Biochemist: The target is an ACB domain-containing protein from Mucoromycotina.

Target sequence: MIPPHYTDRYVDQRYNKALMIVQNLPASSSFQPTKEQKLELYALYKQVSHGSIDTQRPGIFDVVGRAKWDAWKKLEGLNDLEAKHRYVDTLLRSATEVY

Starting minibinder: NEEERLERKKRMMRRSFERAAEKLREAGDGGNPEQQQVQLQRLRELVDLAMQYLEDRELYREELRRRRRDEDDDDDDREEERRELRELRRLLQQ

Predicted complex (target, then binder):
Amino acid sequence: MIPPHYTDRYVDQRYNKALMIVQNLPASSSFQPTKEQKLELYALYKQVSHGSIDTQRPGIFDVVGRAKWDAWKKLEGLNDLEAKHRYVDTLLRSATEVY
Amino acid sequence: NEEERLERKKRMMRRSFERAAEKLREAGDGGNPEQQQVQLQRLRELVDLAMQYLEDRELYREELRRRRRDEDDDDDDREEERRELRELRRLLQQ
Repeated sequence: MIPPHYTDRYVDQRYNKALMIVQNLPASSSFQPTKEQKLELYALYKQVSHGSIDTQRPGIFDVVGRAKWDAWKKLEGLNDLEAKHRYVDTLLRSATEVY
Repeated sequence: NEEERLERKKRMMRRSFERAAEKLREAGDGGNPEQQQVQLQRLRELVDLAMQYLEDRELYREELRRRRRDEDDDDDDREEERRELRELRRLLQQ
């Protein structure tokens, strides 16, 4: 839930910064999110970029594709700003929970 | 001793940043200087945001502790305040 004093612009700016961080995070860094957190970040990114999922669930042999689909499906109906806010929160939780 | 835990987490985060930065410099294959600089910049930004995130959480916990010390023995008022502070913490962490 977005803090009441955050403006739409502030939510958007934090999200854009978080995207750049995730896209450029060194592979050897101890700040890498867990597999589950990476999946959540993927799904939130897809929700922001493409809206709610509108494809069919992949076949049973596509294990990775099904996991990605299921994660995105959980976000169905989530509005744009809330998805951006959760993306940042997930990244910051991942970075601070390692210790 | 939450203040000591916060400072320990900050110290460990700084060490992790230094380690990652060193590994990035040592891995001389596959990167040009501009890409390496972008990666270092984004890592610093993450650490700055994470430090602020930790400080915001500790400020919330300090407010909770201060309010409990200042309350009289009215248990109903304490329960209401704890509920409100838990909700505030939830909002700040989202």

Structural biologist: Every structure and every effect on binding here comes from computation, not measurement.

Biochemist: The first design makes V38->R and L46->I in the binder's second helix. V38 touches target N24, and L46 sits among target I21, F31, L91 and A95. What happens?

Structural biologist: The pair is expected to hurt badly, and no reliable pose emerges. Arginine may crowd the site, or isoleucine's branching may fit the hydrophobic patch poorly.

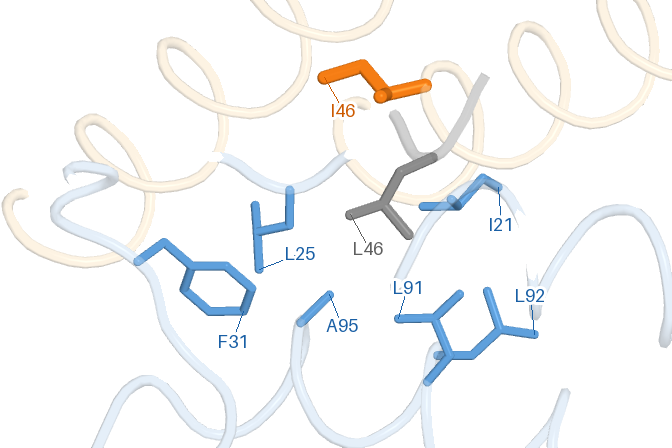
L46->I near target I21, F31, L91 and A95, with the old side chain gray, the new one orange and target residues blue. The close-ups each come from a single predicted structure, whose polar contacts are dashed; the text follows the consensus of the predictions, so the two can differ.

Biochemist: What about K23->E in the first helix, with R42->A in the second? K23 grazes target S28, while R42 lies against target M20, I21 and N24.

Structural biologist: They are expected to help, and become the baseline. E23 still only grazes S28, A42 keeps N24, and binder Q39 gains target P26. Removing a bulky, charged side chain may let the helix settle, though neither substitution is tested alone.

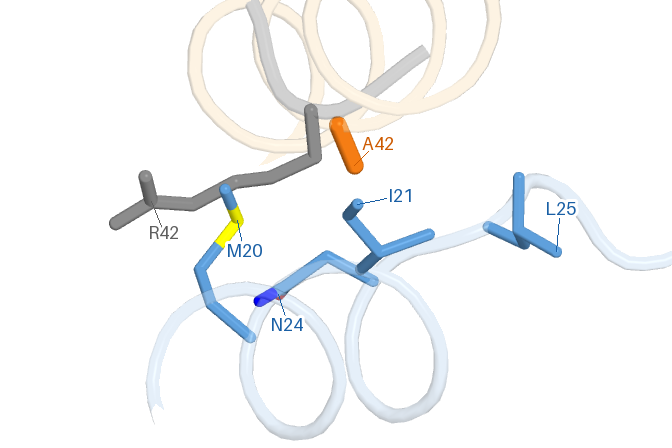
R42->A beside target M20, I21 and N24.

Biochemist: Next come A42->R and L43->D. A42 touches target N24, and L43 contacts target L25, P26 and F31.

Structural biologist: These are expected to hurt severely, leaving no dependable pose. The starting design accommodates R42, so the likelier cause is aspartate's charge on a nonpolar surface.

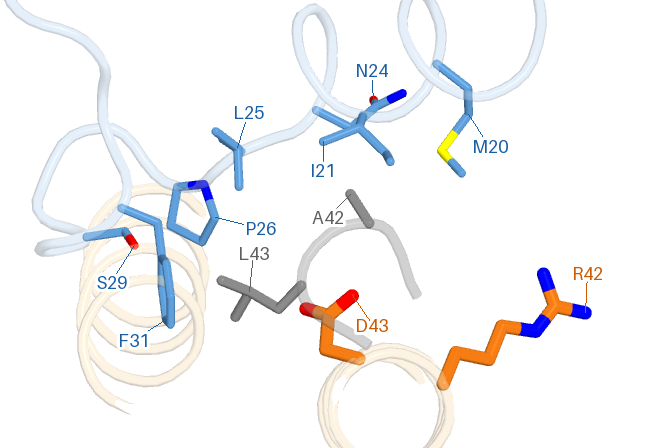
L43->D and A42->R overlaid on the baseline pose, near target N24, L25, P26 and F31.

Biochemist: And M13->L with S16->K, in the first helix? M13 brushes target F31 and T96, and S16 rests on F31.

Structural biologist: This design is expected to help, so both substitutions join the baseline. L13 now packs against F31. K16 lies along target S30 and F31 and hydrogen-bonds to the target's A95 backbone. Firmer packing and lysine's reach could both contribute.

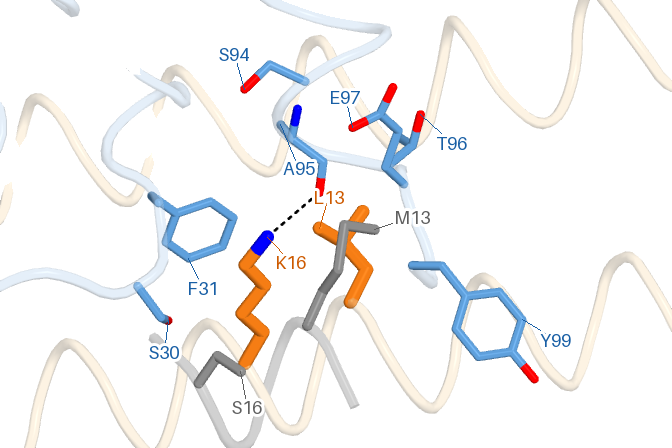
S16->K and M13->L around target S30, F31 and A95.

Biochemist: How do L49->E and R65->K fare? In the second helix, L49 meets target K17 and L92, while R65 has no lasting contact.

Structural biologist: They are expected to hurt greatly, and the pose becomes uncertain. Glutamate might seem a partner for K17, but the site probably needs nonpolar packing against L92 and the lysine's hydrocarbon stem.

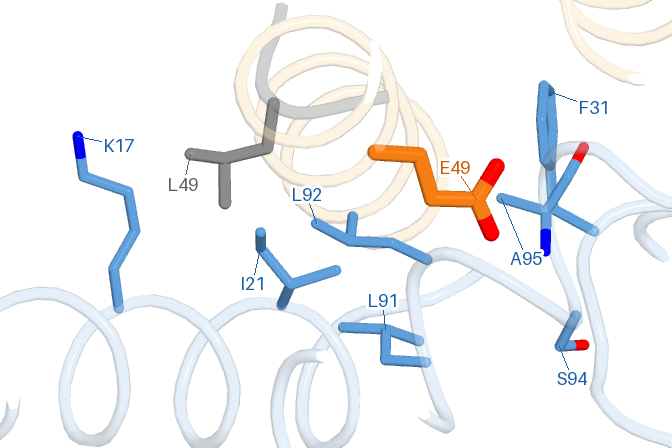
L49->E overlaid on the baseline pose, near target K17 and L92.

Biochemist: Take F17->V with E23->T. Binder F17 contacts target F31, and E23 skims the target's S28 to S30 loop.

Structural biologist: That is expected to hurt. V17 still reaches F31 and T23 barely meets S28, but binder A20 and V47 lose F31. The larger aromatic side chain may support the packing around that ring.

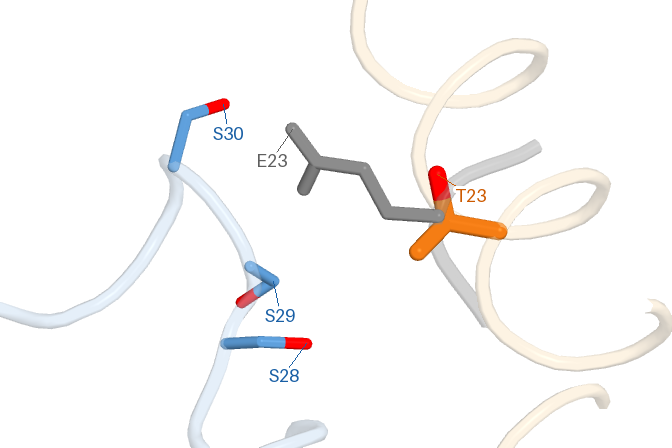
E23->T beside target S28, S29 and S30.

Biochemist: What of L13->I and D56->P? L13 leans on target F31, and D56, in the second helix, hardly touches target Y6.

Structural biologist: They too are expected to hurt. I13 keeps F31 and adds target T96, but P56 has no stable contact and binder K16 loses its hydrogen bond. Proline may distort the helix, although isoleucine could share the blame.

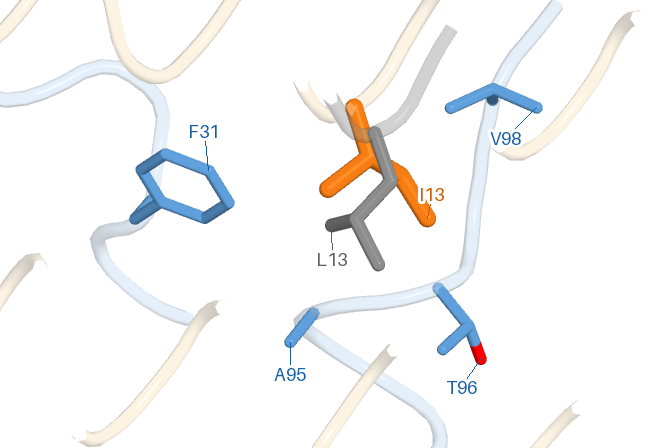
L13->I near target F31 and T96.

Biochemist: Now A20->K and Q52->E. A20 sits against target F31, and Q52, on the second helix, brushes target Y10.

Structural biologist: The pair is expected to hurt considerably. E52 hydrogen-bonds to Y10, but K20 lies against target P26 and S29 instead, and binder F17 and V47 also lose F31. Lysine may be too large for alanine's place.

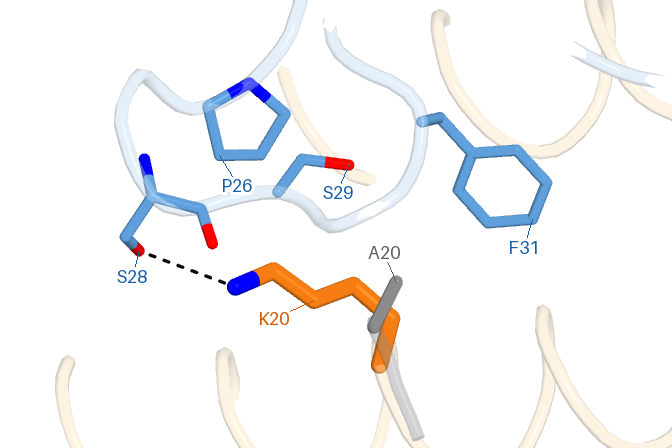
A20->K near target P26, S29 and F31.

Biochemist: What do L49->M and A50->R do? L49 packs against target K17 and L92, while A50 grazes target L92, A95 and T96.

Structural biologist: They are expected to make little difference, so the baseline stands. The pose shifts, but M49 keeps both partners, consistent with a nonpolar preference. R50 hydrogen-bonds to the target's L91 backbone, and binder K16 trades its hydrogen bond for a salt bridge with target E97. Gains and losses may cancel.

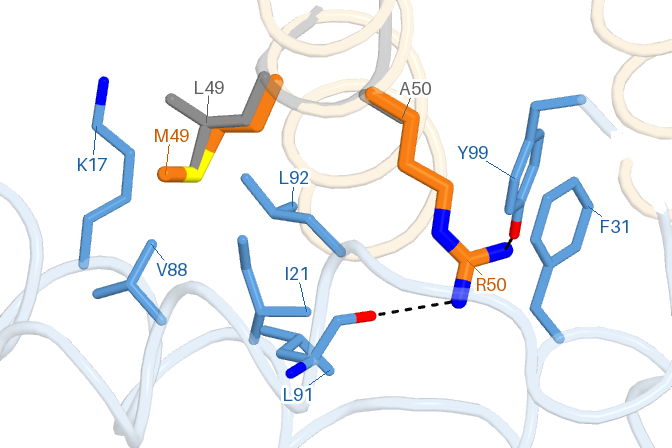
L49->M and A50->R near target K17, L91 and L92.

Biochemist: And E23->D with V38->S? E23 skims target S28 to S30, and V38 touches target N24.

Structural biologist: Binding is expected to stay about the same. D23 makes no persistent contact and S38 barely reaches N24, suggesting that neither original side chain contributes much.

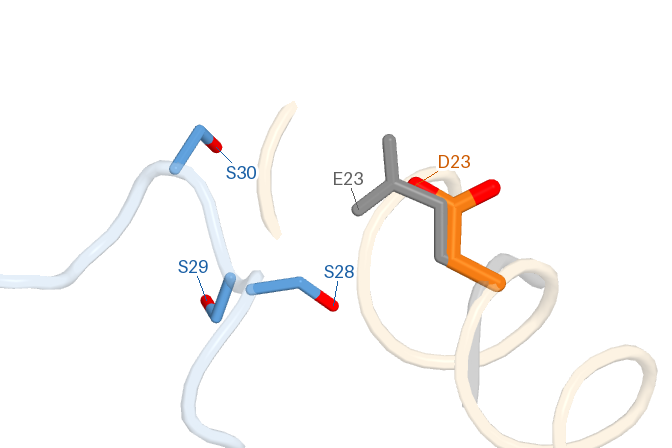
E23->D beside target S28, S29 and S30.

Biochemist: Consider E45->Q and L46->A, in the second helix. Both old residues touch target I21, and L46 also meets target F31, L91 and A95.

Structural biologist: This is expected to hurt a great deal. The pose moves, Q45 keeps I21, and A46 retains only I21 and F31. Alanine probably underfills the patch; with the isoleucine design, that suggests leucine's size and shape both matter.

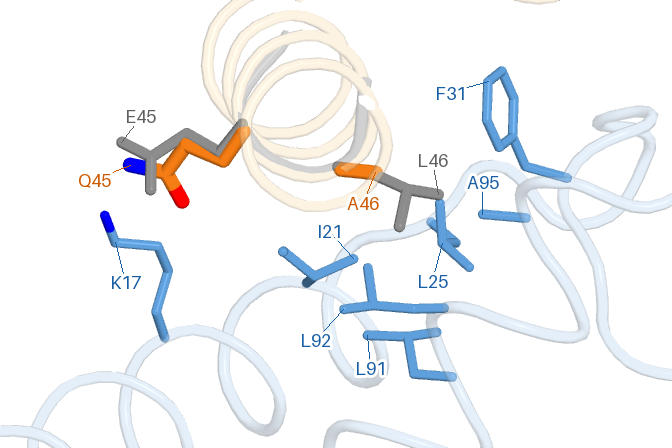
L46->A and E45->Q near target I21, F31, L91 and A95.

Biochemist: How about A20->L and E45->N, which replace residues touching target F31 and I21, respectively?

Structural biologist: They are expected to hurt. N45 contacts target K17 and I21, but L20 only brushes target L25 and S28, and binder L13 and F17 lose F31. Bulk at position 20 may be disruptive even without charge.

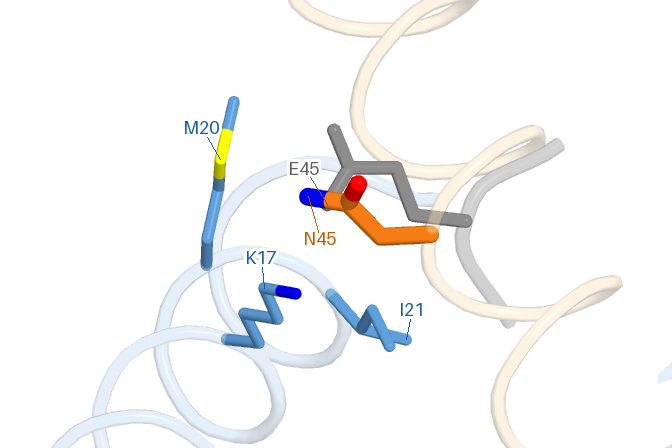
E45->N near target K17 and I21.

Biochemist: A20->K returns, with L43->F. Both old residues contact target F31, and L43 also touches target P26.

Structural biologist: Together they are expected to hurt heavily. In a shifted pose, K20 meets target S30, and F43 keeps F31 but swaps P26 for target L25. Binder L13 and K16 lose F31, perhaps because the larger residues crowd its surroundings.

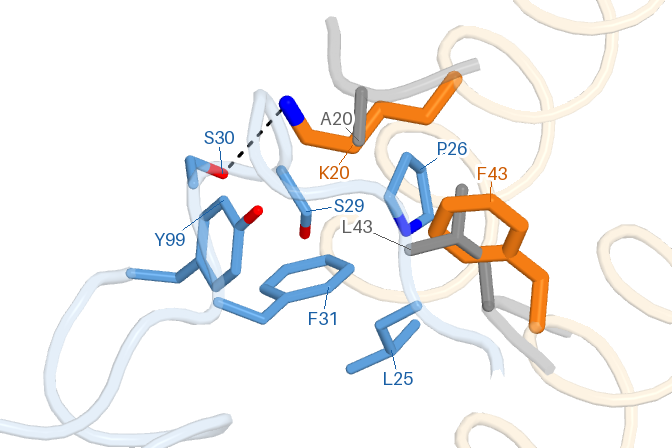
L43->F and A20->K around target L25, P26, S30 and F31.

Biochemist: What about K16->Y and L54->I? K16 contacts target S30 and F31 and bonds to the A95 backbone. L54, on the second helix, touches target T96.

Structural biologist: These are expected to hurt markedly. I54 keeps T96, while Y16 meets F31 and target V98 without the hydrogen bond. Binder F17 and V47 lose F31, so the rigid ring may disturb packing that flexible lysine allows.

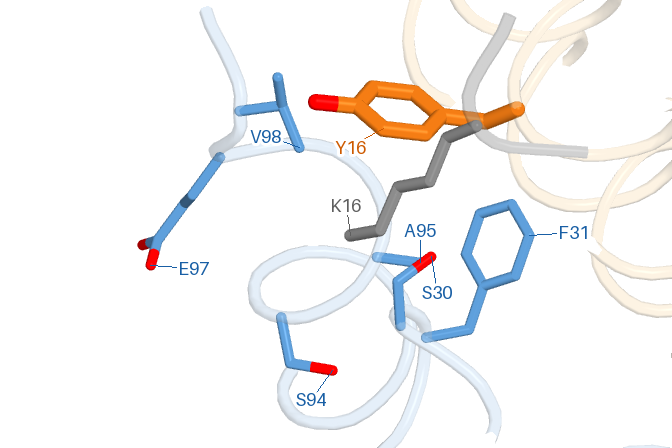
K16->Y near target S30, F31, A95 and V98.

Biochemist: And A20->H with E45->D? Again, the old residues touch target F31 and I21, respectively.

Structural biologist: The combination is expected to hurt. H20 keeps F31 and hydrogen-bonds to target S29 and S30, and D45 contacts target K17 and I21. Yet binder F17 loses F31, and binder K16 its hydrogen bond. The new bonds may not repay the extra bulk, though shortening E45 could also matter.

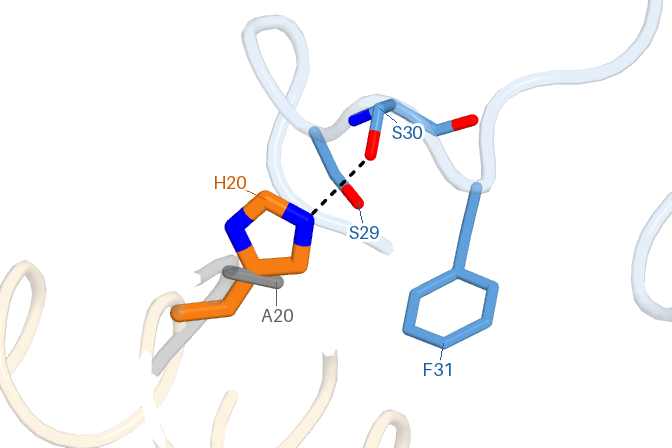
A20->H beside target S29, S30 and F31.

Biochemist: What happens with M12->L and A42->T? M12, in the first helix, touches target V98, and A42 meets target N24.

Structural biologist: They are expected to change little, and are not kept. L12 barely reaches V98, while T42 keeps N24 and adds target I21. Position 42 apparently has room for a modest side chain.

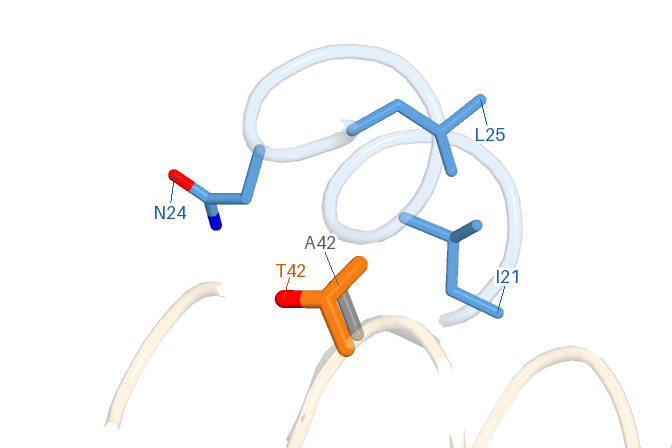
A42->T near target I21 and N24.

Biochemist: Which design is best overall?

Structural biologist: The baseline carrying M13->L, S16->K, K23->E and R42->A. It is predicted to bind far better than the start, with a confidently modelled interface.

Final sequence: NEEERLERKKRMLRRKFERAAEELREAGDGGNPEQQQVQLQALRELVDLAMQYLEDRELYREELRRRRRDEDDDDDDREEERRELRELRRLLQQ

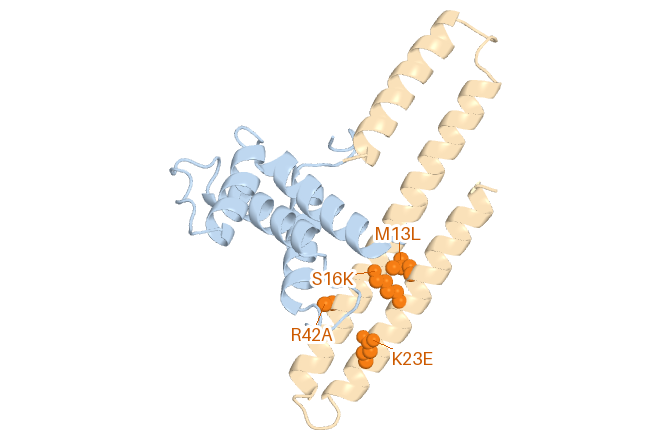
The final complex, with the target pale blue, the binder pale orange and side chains that differ from the start as orange spheres.

Biochemist: So what does this target want from a binder?

Structural biologist: The predictions favor a snug, largely nonpolar cradle for target F31, made by binder L13, K16, F17, A20, L43, L46 and V47. They favor leucine at 13, 43 and 46, an aromatic at 17, alanine at 20, and a lysine at 16 that can reach the target's backbone. Binder 49 suits leucine or methionine against target K17 and L92, and 42 suits something small. Binder Y53 and L54 extend the packing to target T96, while 12, 23 and 38 look more forgiving.

The predictions disfavor acidic residues at 43 or 49, bulk at 20, rings at 16 or 43, shrinking or reshaping L46, and proline within the second helix. Added hydrogen bonds do not appear to make up for disturbed packing. Because the substitutions come in pairs, each single-position preference remains an inference.